# Side-chain requirements for an antibody Fv against an XRE-family helix-turn-helix domain

A small helical domain offers an antibody little area to grip, and that area mixes aromatic side chains with charged ones. The chemical problem is to cover the nonpolar parts while giving suitable partners to any polar groups shut away from water. The target here is the XRE-family helix-turn-helix domain of a DNA-binding transcriptional regulator from Bacillota. All structures and binding outcomes come from computed models of the complex, not from measurement.

Target: MRDWLKEIRRQRGYTQEKVAELSNIQRAYYTMIESGNRNPSVSAAKAIGSALGFDWTIFFENKRNETKQNTTSAS

Starting Fv: VH: EVKLVESGGGLVQPGGSLRLACATSGFNFNDYFMSWVRQPPGKALEWLGFIIYHNGETTTEYSASVKGRFTISRDNSQSSLYLQMNTLRAEDSATYYCARGSRDDPLVFPYWGQGTLVTVSA VL: DIVMTQSPSSLAVSAGEKVTMNCKSSQSLLISSLNRNYLAWYQQKPGQSPKLLIYWASTRYSGVPDRFTGSGSGTDFALTISSVQAEDLAVYYCKQHYKGITFGGGTKLEIK

Here is the predicted structure of the unmutated complex.
Amino acid sequence: MRDWLKEIRRQRGYTQEKVAELSNIQRAYYTMIESGNRNPSVSAAKAIGSALGFDWTIFFENKRNETKQNTTSAS
Amino acid sequence: EVKLVESGGGLVQPGGSLRLACATSGFNFNDYFMSWVRQPPGKALEWLGFIIYHNGETTTEYSASVKGRFTISRDNSQSSLYLQMNTLRAEDSATYYCARGSRDDPLVFPYWGQGTLVTVSA
Amino acid sequence: DIVMTQSPSSLAVSAGEKVTMNCKSSQSLLISSLNRNYLAWYQQKPGQSPKLLIYWASTRYSGVPDRFTGSGSGTDFALTISSVQAEDLAVYYCKQHYKGITFGGGTKLEIK
Repeated sequence: MRDWLKEIRRQRGYTQEKVAELSNIQRAYYTMIESGNRNPSVSAAKAIGSALGFDWTIFFENKRNETKQNTTSAS
Repeated sequence: EVKLVESGGGLVQPGGSLRLACATSGFNFNDYFMSWVRQPPGKALEWLGFIIYHNGETTTEYSASVKGRFTISRDNSQSSLYLQMNTLRAEDSATYYCARGSRDDPLVFPYWGQGTLVTVSA
Repeated sequence: DIVMTQSPSSLAVSAGEKVTMNCKSSQSLLISSLNRNYLAWYQQKPGQSPKLLIYWASTRYSGVPDRFTGSGSGTDFALTISSVQAEDLAVYYCKQHYKGITFGGGTKLEIK
């Protein structure tokens, strides 16, 4: 779960669908990114950061900086 | 030992072009964000842009002050970073630094080169 | 853009004294769910390149003496040097990277 991304989105008053629209990505893709189930491409990260007004490189901080989906999710 | 060395600075006329290089050693170049930062004489630091290599792709980001005029590139085989500066103006006169991101945060800069001076003057 | 304002612009103190310098941002640098402020401090000694002191507002970079302490959150930050030494003569810059990257104007520290 990327709680930091959810926090930023909610501060702007946007739904997940609105962020996906502004970022020109599918809503399901944004939902998986926010939940931590999928890492964004650099292109998606840049678009989301632009839409929400934060530096997209936050997606690329070390593991401590993300709400982890842990590597044991399995096989 | 991590080492960054800038080169290519000098005197150039307004409207001219210049290409700076940053030679790196002592770390895996492909694993880190690299930034360019400048400092006009006696003034504050100004970030210019960064470049990353991620999943076989290269991505750049630029400050508004240089977007469209400056281009950051990298040569992973030579562990080198470049700054192509076009349409130079007097306000581009500065010492230019390359800086390496940290492992914890790509926009935190623990390592800097010594800088190379660019003077834009008629 | 996020504007970074440092104060004072300069100060002079005697060796051994405590110094606090301030950095203010025009908008919050905090992501509460990470408990993280996107603020760093750099030291630049005369004729040298900047050196990282503090990141995430209060995390001391490896090898930085413990007399350097970063504090604050949100929009108001401080760098404190608990017992200033002669080698601390420098300009100190704060920098945000919550949105874009912006340095403050610097605080020049002189040792009497």

Binder residues are marked HC (heavy chain) or LC (light chain), and unmarked residues belong to the target. Numbering runs sequentially along each chain. Each design is built on, and compared with, the best design so far.

In the starting model, HC Phe33 and HC Phe50 lie against Thr57, with the latter also reaching Trp56, and HC Glu61 pairs with Lys46. LC CDR1 meets the helix bearing Trp4 and Glu7, while LC CDR3 runs along Gly53 to Asp55.

## 1. LC positions 36 and 98

With LC p.Arg36Gln and LC p.Tyr98Phe, predicted affinity is essentially unchanged, and the starting design is retained. In CDR1, glutamine gives up a salt bridge to Glu61 and a hydrogen bond to Asn65, but also removes a positive charge near Arg64, so the effects may cancel. In CDR3, phenylalanine preserves the packing on Phe54 and the backbone hydrogen bond to Asp55, neither of which appears to need the hydroxyl.

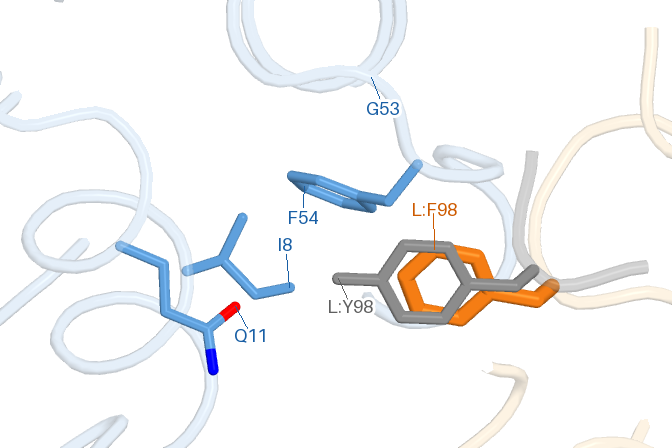
LC p.Tyr98Phe near Ile8, Gln11, Gly53 and Phe54, with the old side chain gray, the new one orange and target residues blue. These views use one predicted model apiece and draw its polar contacts as dashes; the text counts only contacts that most of the models share.

## 2. HC position 106 and LC position 31

The design combining HC p.Pro106Lys and LC p.Ile31Arg ranks lower. The CDR3 proline rested on Glu61 and the CDR1 isoleucine on Trp4. Long, charged replacements may suit such close packing poorly, but the variant has no reliable pose in which to check this.

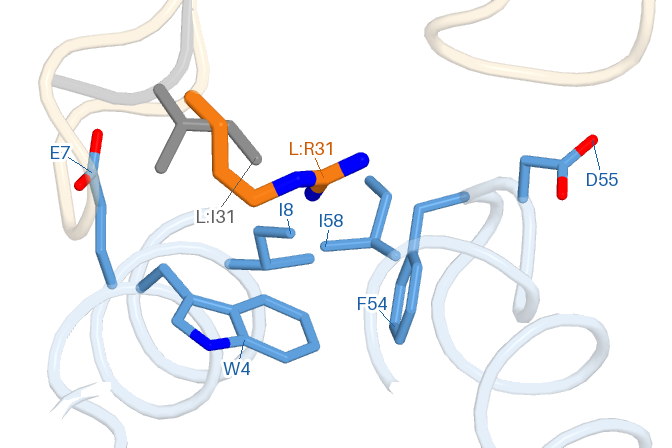
LC p.Ile31Arg laid onto the earlier pose, near Trp4, Glu7, Ile8 and Phe54.

## 3. HC position 105 and LC position 97

Predicted affinity increases with HC p.Asp105Leu and LC p.His97Asn, and both are carried forward. The aspartate in HC CDR3 placed a negative charge beside Glu61, whereas leucine packs against that residue. LC position 97 only grazes Asp55 before and after. Relief of repulsion is a plausible explanation, although neither substitution is tested alone.

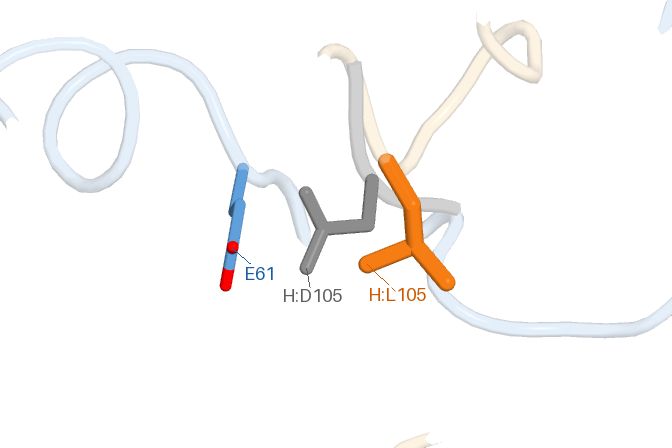
HC p.Asp105Leu beside Glu61, with the old binder laid onto the new pose.

## 4. LC position 36

On its own, LC p.Arg36Ile ranks higher and gives the new best design so far. The salt bridge to Glu61 disappears, and isoleucine merely brushes Gln69. Elsewhere, LC Leu34 gains packing on Lys63, HC Asp104 gains a hydrogen bond to Asn62, and HC Arg103 no longer sits near the like charge of Arg64. The benefit may therefore come from how the neighboring loops settle, since losing the arginine brought no gain in design 1.

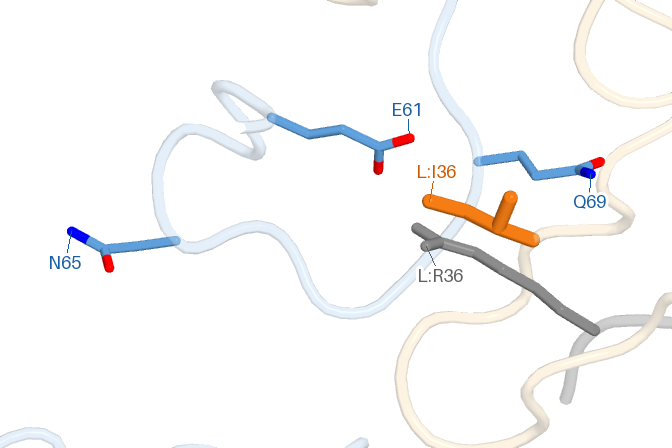
LC p.Arg36Ile with Glu61, Asn65 and Gln69.

## 5. LC positions 34 and 56

The pair LC p.Leu34His and LC p.Trp56Phe is expected to be a much weaker binder. Leucine lay against Trp4 and Lys63, while the CDR2 tryptophan covered Gln69 and Asn70. A more polar residue and a smaller ring could each erode that packing, but no dependable complex emerges to distinguish them.

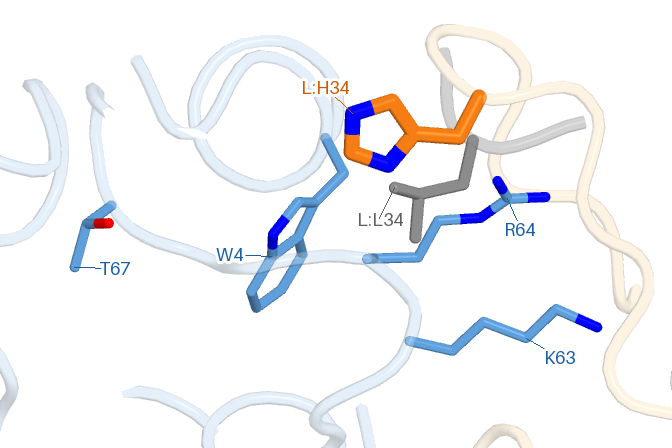
LC p.Leu34His near Trp4, Lys63, Arg64 and Thr67.

## 6. HC position 103 and LC position 35

Introducing HC p.Arg103Tyr and LC p.Asn35Leu decreases predicted affinity. The original residues formed backbone hydrogen bonds with the target's tail, at Ser75 and Gln69 respectively. Neither replacement holds a persistent contact, and the binder shifts. Side chains may thus influence backbone bonding indirectly, through loop shape.

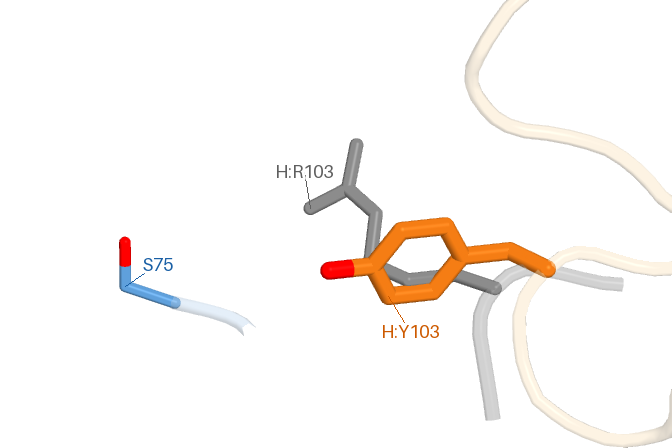
HC p.Arg103Tyr beside Ser75.

## 7. HC positions 33 and 52

Together, HC p.Phe33Tyr and HC p.Ile52Pro rank far lower. The CDR1 phenylalanine packed on Trp56 and Thr57, while the CDR2 isoleucine scarcely reached Trp56. An added hydroxyl might be hard to accommodate, or proline might distort CDR2. Without a credible pose, both explanations remain open.

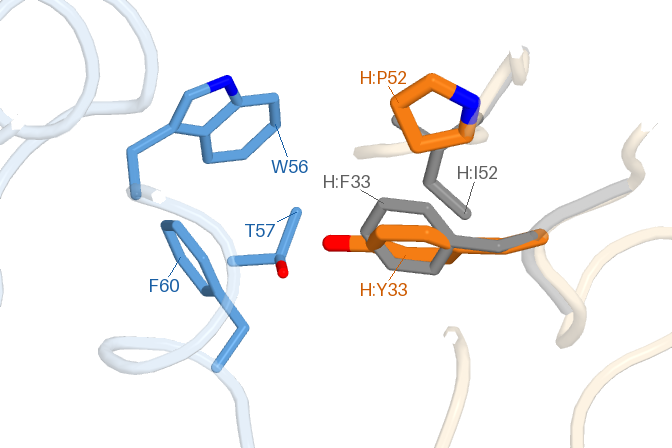
HC p.Phe33Tyr and HC p.Ile52Pro laid onto the earlier pose, near Trp56, Thr57 and Phe60.

## 8. HC position 33

The single substitution HC p.Phe33Val yields a design expected to be a weaker binder. Valine loses the ring's contacts with Trp56 and Thr57, and HC Leu107 also leaves Thr57. Hydrophobicity alone seems insufficient here, as the side chain must also span the gap.

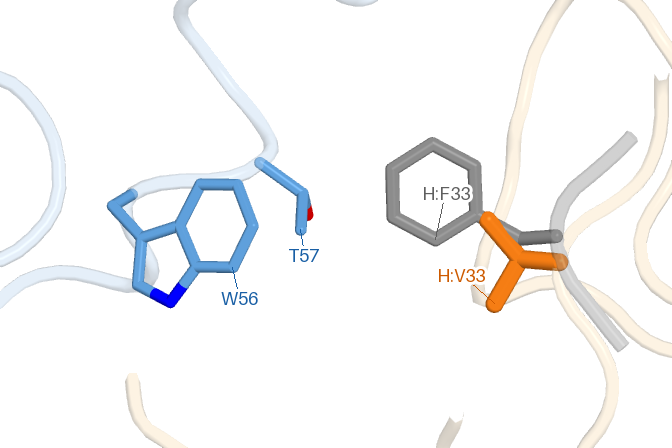
HC p.Phe33Val opposite Trp56 and Thr57.

## 9. LC position 33

Predicted affinity decreases sharply with LC p.Ser33Gly alone. Serine packed on Asp3 and hydrogen-bonded to both the Trp4 backbone and Glu7. Glycine retains only a backbone bond to Glu7, and neighboring LC Ser32 loses its own. The small hydroxyl probably anchors CDR1 at the start of this helix, and glycine may loosen the loop further.

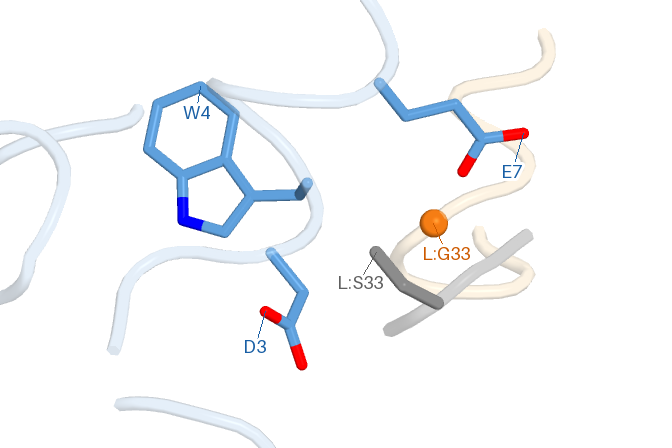
LC p.Ser33Gly with Asp3, Trp4 and Glu7.

## 10. HC position 50 and LC position 31

A design carrying HC p.Phe50Met and LC p.Ile31Asn ranks much lower. The CDR2 phenylalanine contacted Trp56 and Thr57, and the isoleucine contacted Trp4 and Ile8. The model cannot place the variant with confidence. Two nonpolar patches are disturbed at once, one by a flexible side chain and one by a polar amide, so either could be responsible.

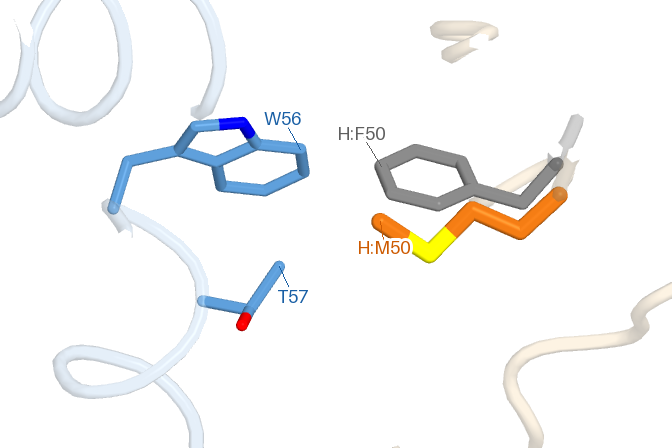
HC p.Phe50Met near Trp56 and Thr57.

## 11. HC position 33 and LC position 99

Combining HC p.Phe33Trp with LC p.Lys99Gly causes a large decrease in predicted affinity. Tryptophan keeps Trp56 and Thr57 and adds Phe60, but HC Thr59 loses Trp56. In LC CDR3, glycine forfeits the packing on Gly53 and only skims Phe54 and Asp55. The larger ring's extra reach apparently fails to offset these losses.

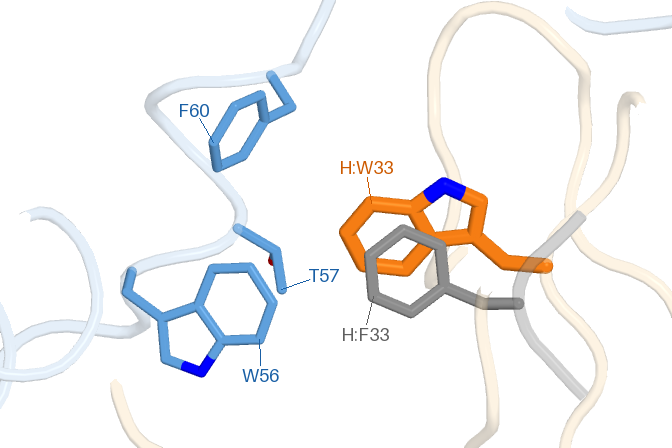
HC p.Phe33Trp with Trp56, Thr57 and Phe60.

## 12. LC positions 97 and 99

With LC p.Asn97Arg and LC p.Lys99Tyr, the Fv is expected to be a stronger binder and becomes the best design so far. Where asparagine hardly reached Asp55 and Glu61, arginine forms salt bridges with both and hydrogen-bonds to Thr57. Tyrosine extends the lysine's packing on Gly53 to Phe54. Charge pairing and aromatic packing may both contribute, seemingly outweighing the contacts that HC CDR3 gives up at Thr57, Glu61 and Asn62.

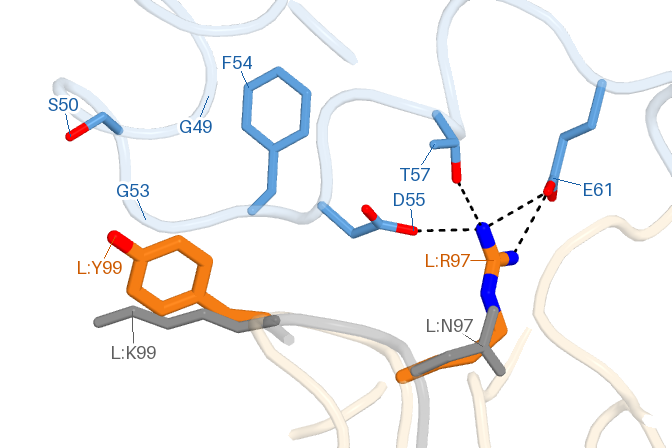
LC p.Asn97Arg and LC p.Lys99Tyr near Gly53, Phe54, Asp55, Thr57 and Glu61.

## 13. HC position 59 and LC position 98

The substitutions HC p.Thr59Ser and LC p.Tyr98Thr lower the ranking. In HC CDR2, serine trades packing on Val42, Lys46 and Trp56 for a hydrogen bond to Lys46. In LC CDR3, threonine loses Phe54 and the backbone bond to Asp55. The binder moves toward Phe60 and sheds LC contacts with Asp3, Trp4 and Glu7. Read alongside design 1, this suggests that the ring at LC position 98 matters more than its hydroxyl.

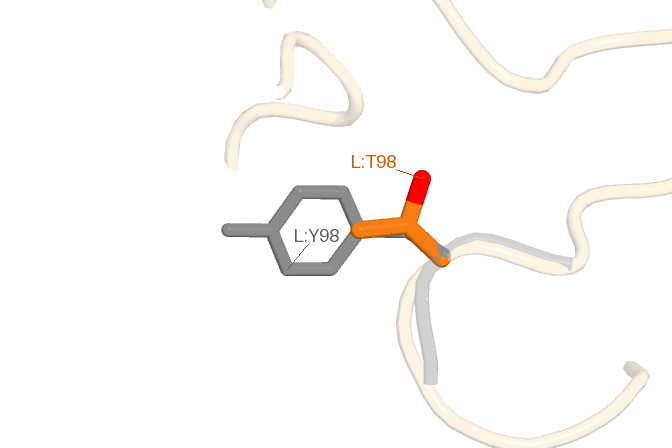
LC p.Tyr98Thr with the old binder laid onto the new pose and no target residue close enough to draw.

## 14. LC positions 36 and 55

Predicted affinity decreases greatly with LC p.Ile36Pro and LC p.Tyr55Val. Isoleucine had come to rest on Arg64, and the framework tyrosine on Asn70. Both contacts vanish as the pose changes. Proline may constrain CDR1 unfavorably, while valine is probably too short to reach the tail.

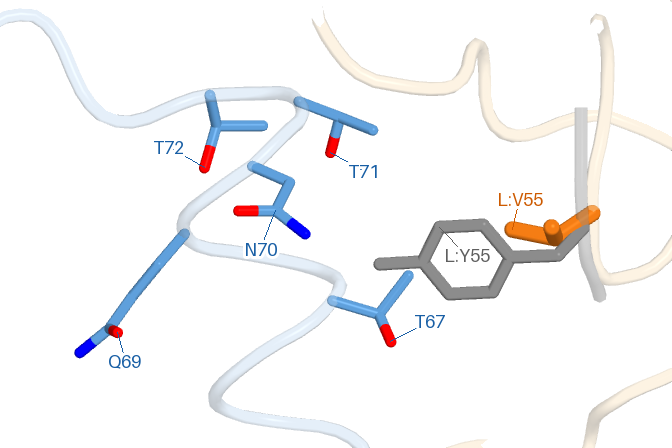
LC p.Tyr55Val near Thr67, Gln69, Asn70, Thr71 and Thr72.

## 15. HC position 33 and LC position 59

Paired with LC p.Thr59Phe, HC p.Phe33Trp ranks lower. Tryptophan adds Trp56 to the existing Thr57 contact, but phenylalanine in LC CDR2 cannot reproduce threonine's hydrogen bond to Arg64 and only brushes Asn70. The binder shifts. As in design 11, the accompanying substitution obscures the effect of tryptophan itself.

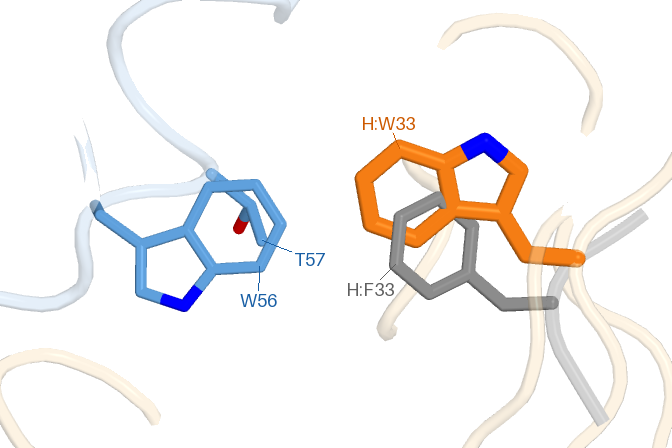
HC p.Phe33Trp beside Trp56 and Thr57.

## 16. HC position 110 and LC position 38

The variant with HC p.Pro110Ser and LC p.Tyr38Phe is expected to be a weaker binder. HC position 110, in CDR3, has no lasting target contact in either form, and both rings at LC position 38, in CDR1, pack on Ile58. These direct contacts do not explain the result, although the pose moves and LC Arg97 loses its hydrogen bond to Thr57.

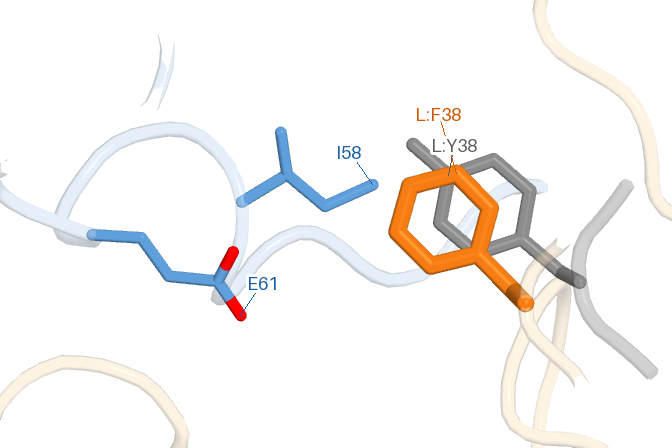
LC p.Tyr38Phe with Ile58 and Glu61.

## 17. LC positions 59 and 97

With LC p.Thr59Trp and LC p.Arg97Val, predicted affinity decreases. Tryptophan abandons the hydrogen bond to Arg64 for glancing contact with Thr71 and Thr72. Valine loses both salt bridges and the bond to Thr57. HC CDR3 regains contacts in the shifted pose, but these apparently cannot replace the polar interactions.

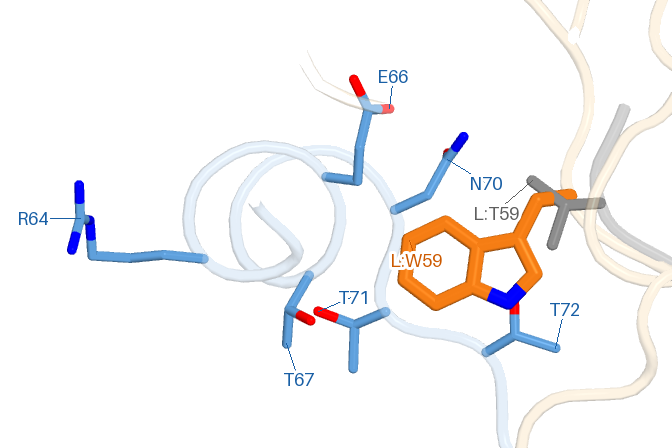
LC p.Thr59Trp near Arg64, Glu66, Asn70, Thr71 and Thr72.

## The resulting Fv

Design 12 is the best overall, ranking far higher than the start with a confidently predicted interface. Relative to the starting sequence, it carries HC p.Asp105Leu, LC p.Arg36Ile, LC p.His97Arg (by way of asparagine) and LC p.Lys99Tyr.

Final Fv: VH: EVKLVESGGGLVQPGGSLRLACATSGFNFNDYFMSWVRQPPGKALEWLGFIIYHNGETTTEYSASVKGRFTISRDNSQSSLYLQMNTLRAEDSATYYCARGSRDLPLVFPYWGQGTLVTVSA VL: DIVMTQSPSSLAVSAGEKVTMNCKSSQSLLISSLNINYLAWYQQKPGQSPKLLIYWASTRYSGVPDRFTGSGSGTDFALTISSVQAEDLAVYYCKQRYYGITFGGGTKLEIK

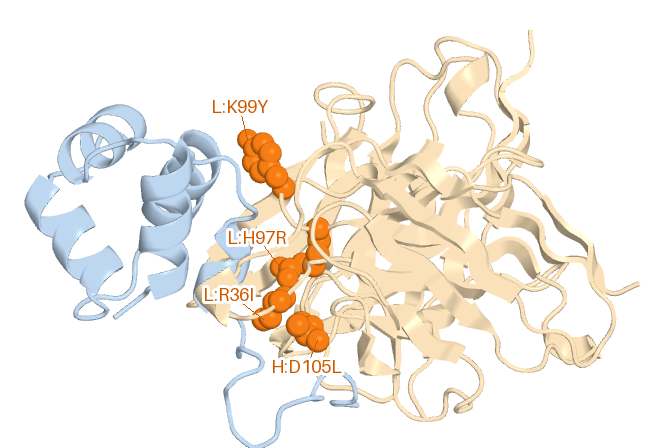
The final complex, with the target pale blue, the binder pale orange and side chains that differ from the start as orange spheres.

## What the target asks of a binder

The predictions favor an interface centered on Gly53 to Glu61. Its acidic residues, Asp55 and Glu61, suit arginine at LC position 97 and an uncharged residue at HC position 105. Its nonpolar surfaces suit aromatic rings at LC positions 38, 98 and 99 and phenylalanine at HC positions 33 and 50. Alongside, HC Thr59 packs on Val42 and Trp56, and HC Glu61 pairs with Lys46.

At the target's first helix, the models favor the hydroxyl of LC Ser33, flanked by aliphatic LC Ile31 and LC Leu34 against Trp4. Near Arg64, they favor isoleucine at LC position 36 and a small hydrogen-bonding residue, threonine, at LC position 59.

The predictions argue against shortening these packing side chains, placing polar groups against Trp4, introducing proline or glycine into the contact loops, and exchanging hydrogen bonds for bulk. The single substitutions at LC positions 33 and 36 and HC position 33 provide the clearest evidence, while the other preferences are inferred from paired changes or modelled contacts.